# Substitutions in a minibinder against a rubrerythrin domain

## The covered surface

The binder covered a mostly helical surface of a rubrerythrin diiron-binding domain-containing protein from Chloroflexota, where aromatic and aliphatic side chains lay among polar ones. The 82-residue minibinder met this surface with its first two helices. All structures and effects on binding described here were computed, and none was tested experimentally.

Target sequence: MNQQDRTIAALFDRLIRGEKATQTFYLRLSEMFAHEPRAAEVWWKLAADEASHIHLLEQAREGLTAEQLAAPADPEFLRVARNAAAHSPEEGLAQVQTLEDAYQLAHATEHTEFNAVFEVVISELFPVAVQRPFVRSQLQEHVDRLGALEPPEWRYSVVAKRGTEGEK

Starting binder sequence: LEDAIKFLLFAANRVFDAESERDFLDALYFASNVYDHFLEAVGLSDDDDSVDEVYELARGVLDEDEADRIADTVRKIRRARQ

Each round altered the running best, initially the starting design, and was compared with it. Substitutions were always in the binder.

## The aromatic side chains and the start of helix 1

In round 1, Phe7 to Tyr was predicted to strongly disfavor binding. Phe7, on helix 1, had rested against target Leu56, Gln59, Val130, Gln131 and Phe134. The variant could not be placed reliably on the target, perhaps because this partly hydrophobic site accommodated the added hydroxyl poorly.

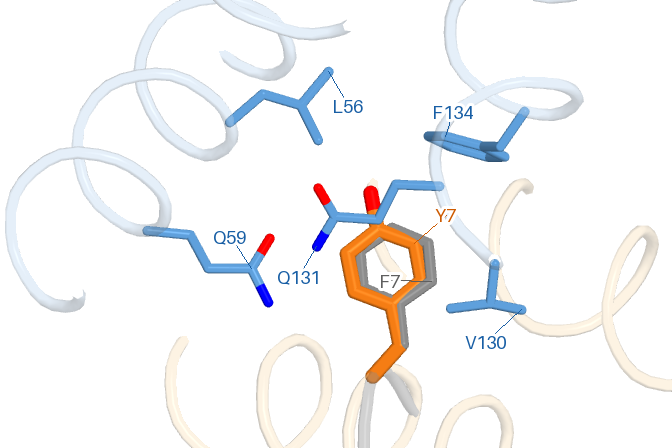
Phe7 to Tyr, overlaid on the earlier pose near target Leu56, Val130 and Phe134, with the old side chain gray, the new one orange and target residues blue. Each close-up shows one of several predicted models, with close polar atoms joined by dashes; the text goes by what most predictions agree on, which may be fewer bonds.

In round 2, Ala4 to Leu with Lys6 to Tyr gave a modeled interface likely better than that of the running best, and both were carried forward. Ala4 had only grazed target Val130, whereas the longer leucine packed against it. Position 6 made no persistent target contact before or after. Binder Arg14 also gained salt bridges to target Glu58 and Glu62. The added hydrophobic packing was a plausible cause, but neither substitution was tested alone.

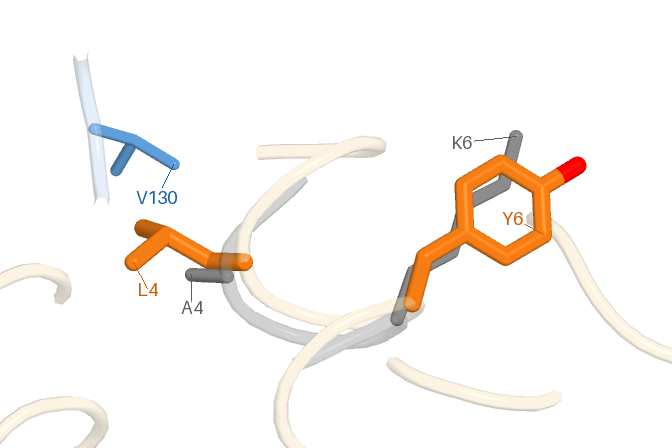
Ala4 to Leu and Lys6 to Tyr, with target Val130.

Carrying Tyr29 to Asn, the round 3 binder was predicted to attach less firmly. Tyr29, on helix 2, had packed against target Trp44, Ala48 and Asp49 and hydrogen-bonded to Asp49 and Arg145. Asparagine merely brushed target Ala48 and Ser52, apparently too short to replace either the ring or its hydroxyl.

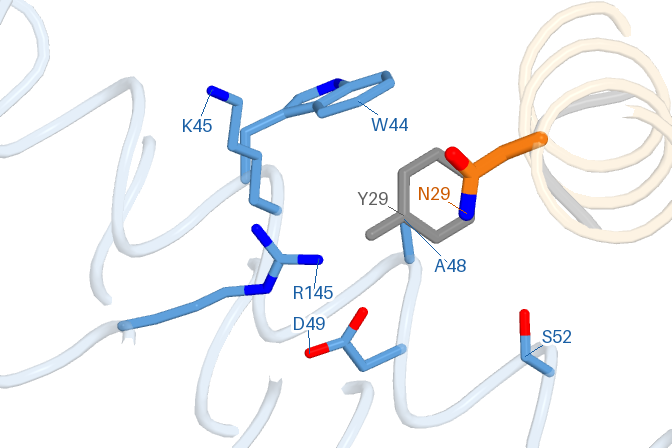
Tyr29 to Asn, with target Trp44, Ala48, Asp49 and Arg145.

The round 4 variant, Phe10 to Tyr with Phe30 to Asp, was computed to bind far more weakly. Binder Phe10 had lain against target His55 and Gln59, and Phe30 against Ser52, His55, Leu56 and Phe134. No dependable binding arrangement emerged. A carboxylate beside leucine and phenylalanine could have been costly, although the two effects were not separable.

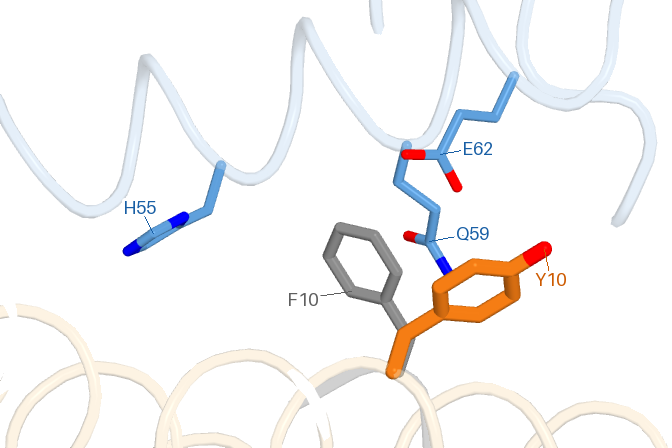
Phe10 to Tyr, overlaid on the earlier pose, with target His55, Gln59 and Glu62.

In round 5, Arg22 to Val with Tyr29 to Phe was expected to lower affinity. Valine lost the arginine's contact with target Leu27. Phenylalanine stayed against target Trp44 and Ala48 but could not hydrogen-bond to Asp49 or Arg145. Together with round 3, this suggested that the tyrosine hydroxyl mattered, though the change at position 22 may have contributed.

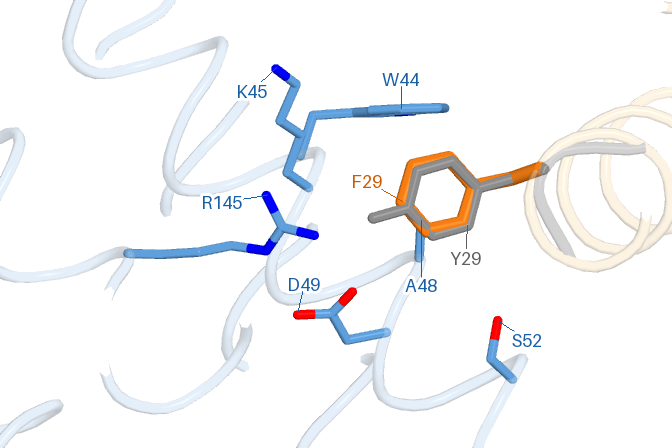
Tyr29 to Phe, with target Trp44, Ala48, Asp49 and Arg145.

## The Val130 edge and the Leu56 patch of the target

In round 6, Asp3 to Ser, near the start of helix 1, was predicted to disfavor binding markedly. Aspartate had packed against target Val128 and Val130, while serine instead hydrogen-bonded to Gln131. The salt bridges from binder Arg14 to target Glu58 and Glu62 also disappeared. The helix may have settled differently, but the local contacts did not readily explain so large a decline.

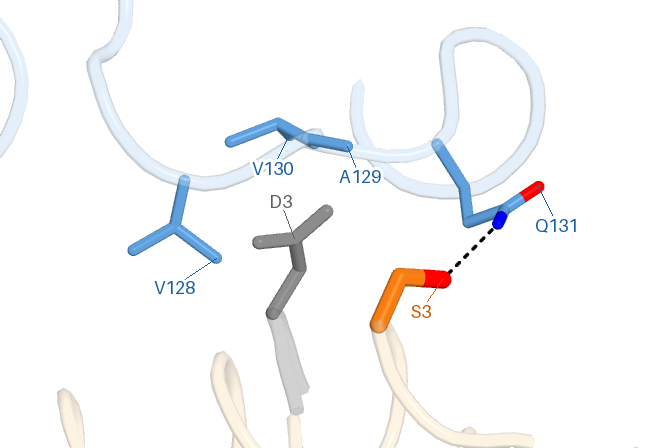
Asp3 to Ser, with target Val128, Val130 and Gln131.

With Arg22 to Ile and Phe30 to Thr, the predicted interface in round 7 was likely much worse than that of the running best. The model found no convincing placement, leaving no new contacts to interpret. Threonine was probably too small to span target Leu56 and Phe134 as Phe30 had, but the replacement of Arg22, which had touched target Leu27, confounded the comparison.

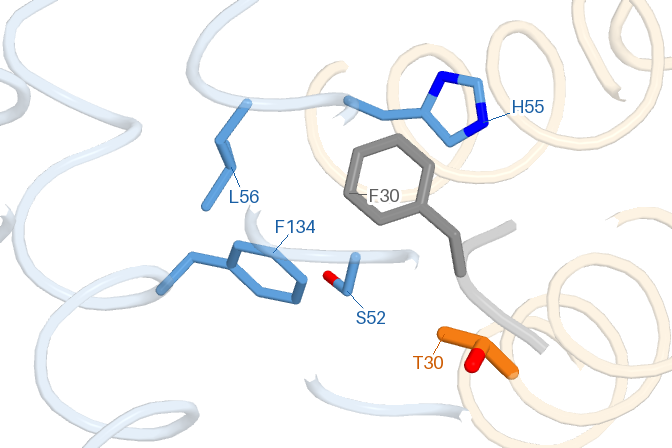
Phe30 to Thr, with target Ser52, His55, Leu56 and Phe134.

Carrying Phe10 to Tyr and Phe30 to Val, the round 8 binder was expected to attach much less firmly. Its position on the target was again uncertain. Valine avoided the charge introduced in round 4, hinting that position 30 needed size as well as nonpolar character. Both rounds included Tyr10, however, so that residue could also have been responsible.

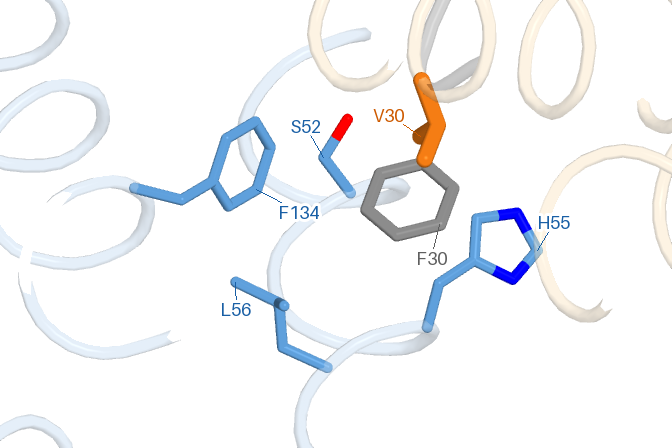
Phe30 to Val, overlaid on the earlier pose, with target Ser52, His55, Leu56 and Phe134.

The round 9 variant, Phe7 to His with Asp26 to Asn, bound more weakly in the model. Histidine retained target Gln131 and Phe134 but lost Leu56 and Gln59. Asn26, on helix 2, stayed against target Ala51 without the aspartate's hydrogen bond to Gln23. The binder also lost the Arg14 salt bridges and the hydrogen bond from His37 to the target Val130 backbone. A more polar ring at position 7 may have been unsuitable, as in round 1, though its effect was not isolated.

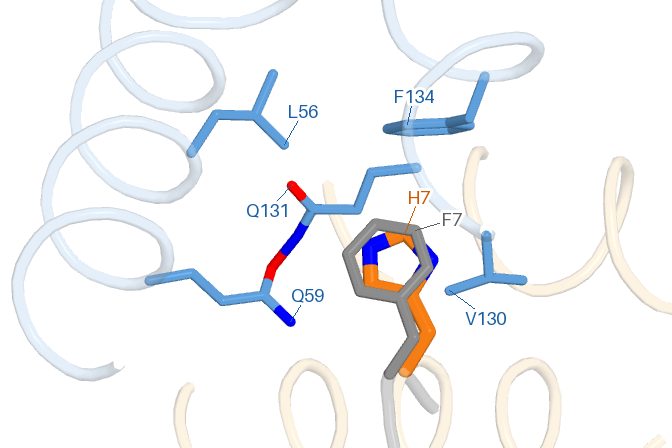
Phe7 to His, with target Leu56, Gln59, Gln131 and Phe134.

## The target's His55 face and its flanks

In round 10, Arg14 to Trp on helix 1 was expected to raise affinity, and it joined the running best. Arginine had touched target His55 and paired with Glu58 and Glu62, whereas the indole lay across Ala51, Ser52 and His55. Binder Phe7 traded target Gln59 for Val130, and Phe10 gained Leu56 and Phe126. Binder Asp26 lost its bond to target Gln23, and Phe30 its contact with His55. Broader packing seemingly outweighed the salt bridges, which often contribute little when exposed to water.

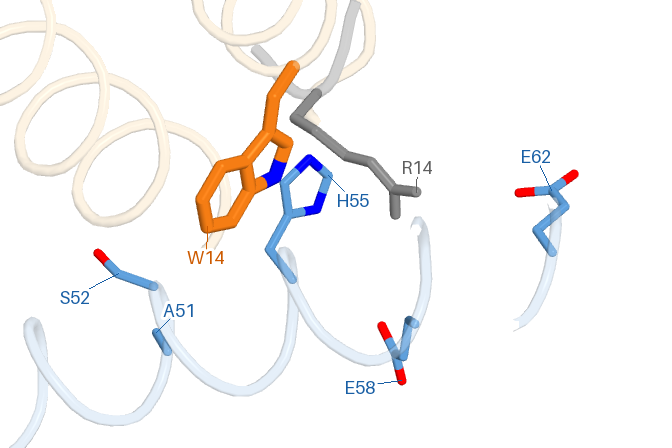
Arg14 to Trp, with target Ala51, Ser52, His55, Glu58 and Glu62.

In round 11, Leu4 to Lys with Phe30 to Trp was predicted to disfavor binding substantially. Leu4 had no lasting target contact at this stage, and lysine only skimmed Gln131. Trp30 kept target Ser52 and Leu56 but lost Phe134, as did binder Asn33. Binder Tyr29 left target Asp49 and touched Lys45. The larger ring may have displaced helix 2, although a contribution from lysine could not be excluded.

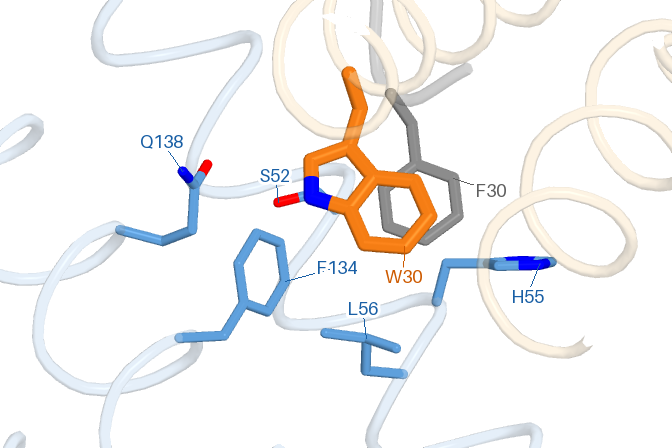
Phe30 to Trp, with target Ser52, His55, Leu56, Phe134 and Gln138.

In round 12, Asp3 to Ser with Asp26 to Pro gave a computed interface likely worse than that of the running best. Ser3 again hydrogen-bonded to target Gln131, replacing a marginal contact with Val128. Proline added target Ala48 to the existing contact with Ala51. Binder Leu25 gained target Trp44, and Tyr29 packed against Lys45 and Arg145, but Tyr29 lost Asp49 and Phe30 lost Phe134. Proline may have distorted helix 2, yet Ser3 alone had already been unfavorable.

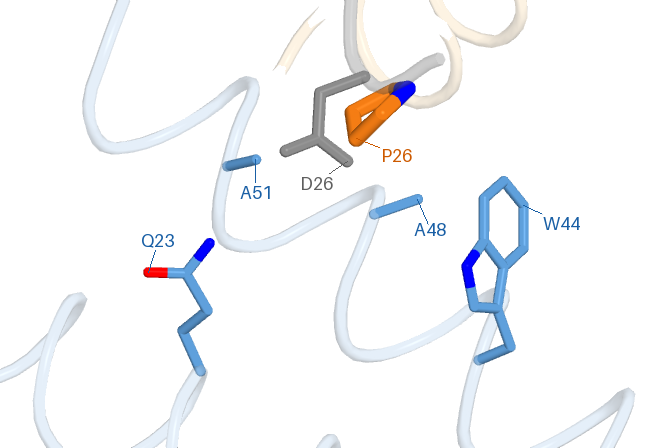
Asp26 to Pro, with target Gln23, Trp44, Ala48 and Ala51.

Carrying Phe10 to Asp, the round 13 binder was predicted to attach more firmly and became the running best. Aspartate gave up target Leu56 and Phe126, stayed against His55 and Gln59, and hydrogen-bonded to His55. Binder Phe30 regained target His55, and His37 its bond to the Val130 backbone, while Phe7 lost Val130 and Trp14 lost Ser52. A short hydrogen-bonding group apparently suited these polar neighbors better than a ring.

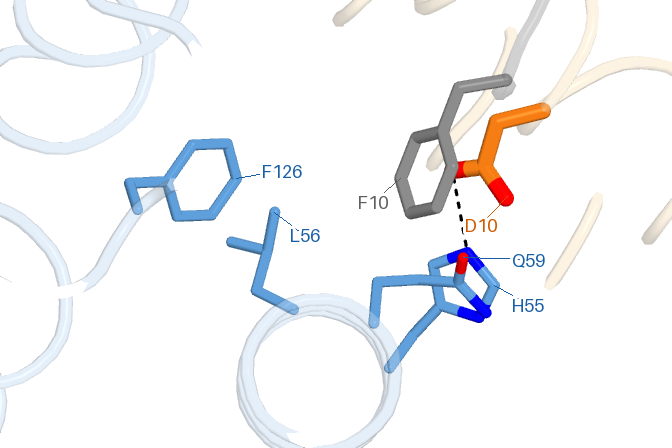
Phe10 to Asp, with target His55, Leu56, Gln59 and Phe126.

The round 14 variant, Asp3 to Thr, was computed to bind about as well as the running best and was not retained. Packing against target Val128 gave way to a faint contact with Gln131, and binder His37 lost its bond to the target backbone. Aspartate therefore seemed dispensable in this design, and the contacts did not explain why serine had fared so much worse.

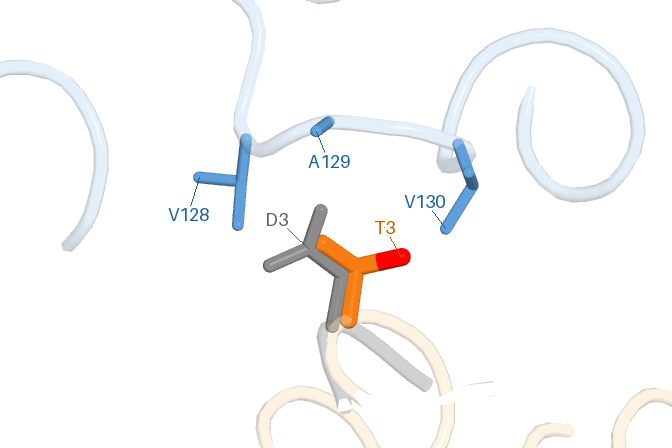
Asp3 to Thr, with target Val128, Ala129 and Val130.

In round 15, Phe30 to Ile was expected to lower affinity sharply. Isoleucine touched target Ala51, Ser52 and His55 but no longer reached Leu56 or Phe134. Binder Asp10 switched its hydrogen bond from target His55 to Gln59, and Trp14 lost Ala51. As the only isolated substitution at position 30, this was the clearest evidence that the ring's shape and reach mattered beyond hydrophobicity.

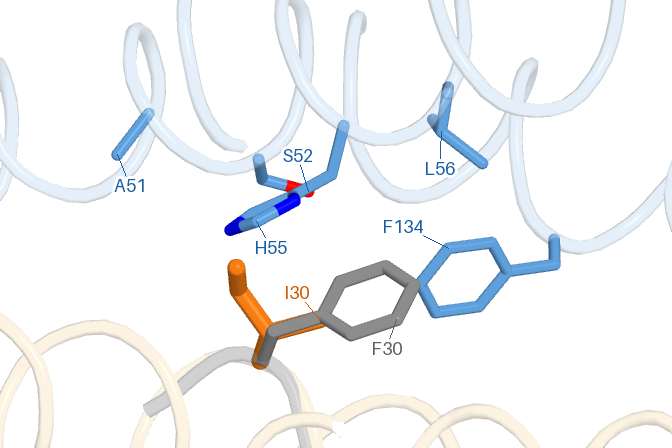
Phe30 to Ile, with target Ala51, Ser52, His55, Leu56 and Phe134.

In round 16, Asp10 to Asn with Asp26 to Asn had a roughly neutral predicted influence on binding, and the running best stood. Asn10 kept the hydrogen bond to target His55, though not the packing, and added a bond to Gln59. Asn26 remained against target Ala51. Unless the effects canceled, neither position required a negative charge.

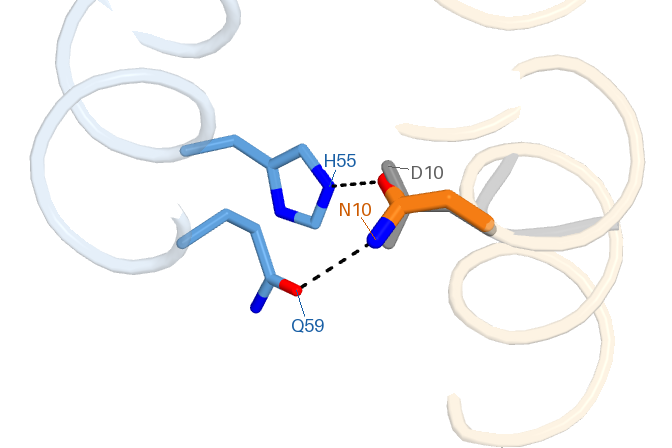
Asp10 to Asn, with target His55 and Gln59.

## The interface as a whole

The best design came from round 13 and carried Ala4 to Leu, Lys6 to Tyr, Phe10 to Asp and Arg14 to Trp. Its interface was modeled with confidence, and its predicted binding was far better than that of the starting design.

Final binder sequence: LEDLIYFLLDAANWVFDAESERDFLDALYFASNVYDHFLEAVGLSDDDDSVDEVYELARGVLDEDEADRIADTVRKIRRARQ

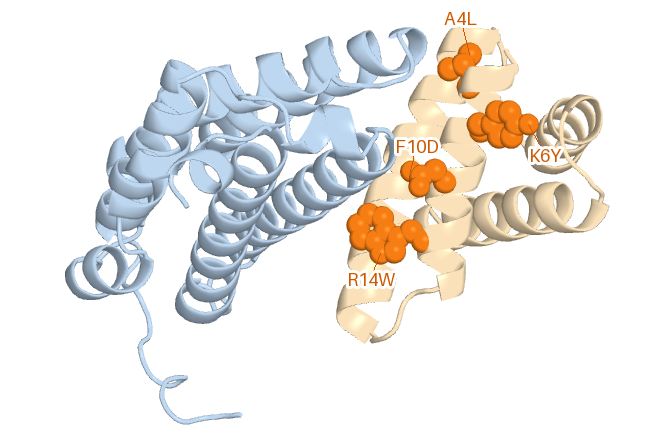
The final complex, with the target pale blue, the binder pale orange and side chains differing from the start as orange spheres.

The predictions favored phenylalanine at binder positions 7 and 30, both against target Leu56 and Phe134, and tyrosine at 29, packing on target Trp44 and bonding to Asp49 and Arg145. Beside target His55, they favored tryptophan at 14 and a short hydrogen-bonding residue, aspartate or probably asparagine, at 10. Leucine at 4, near target Val130, was favored only as a pair with Tyr6. Binder Asn33, Val34 and His37 lined target Phe134 but were never varied.

The modeled outcomes argued against a more polar ring at 7, shortening Tyr29 or removing its hydroxyl, serine at 3 and, less certainly, proline at 26. Most consistently, they argued against replacing Phe30, since every variant lacking it, whether the replacement was smaller, larger or charged, was predicted to bind far more weakly.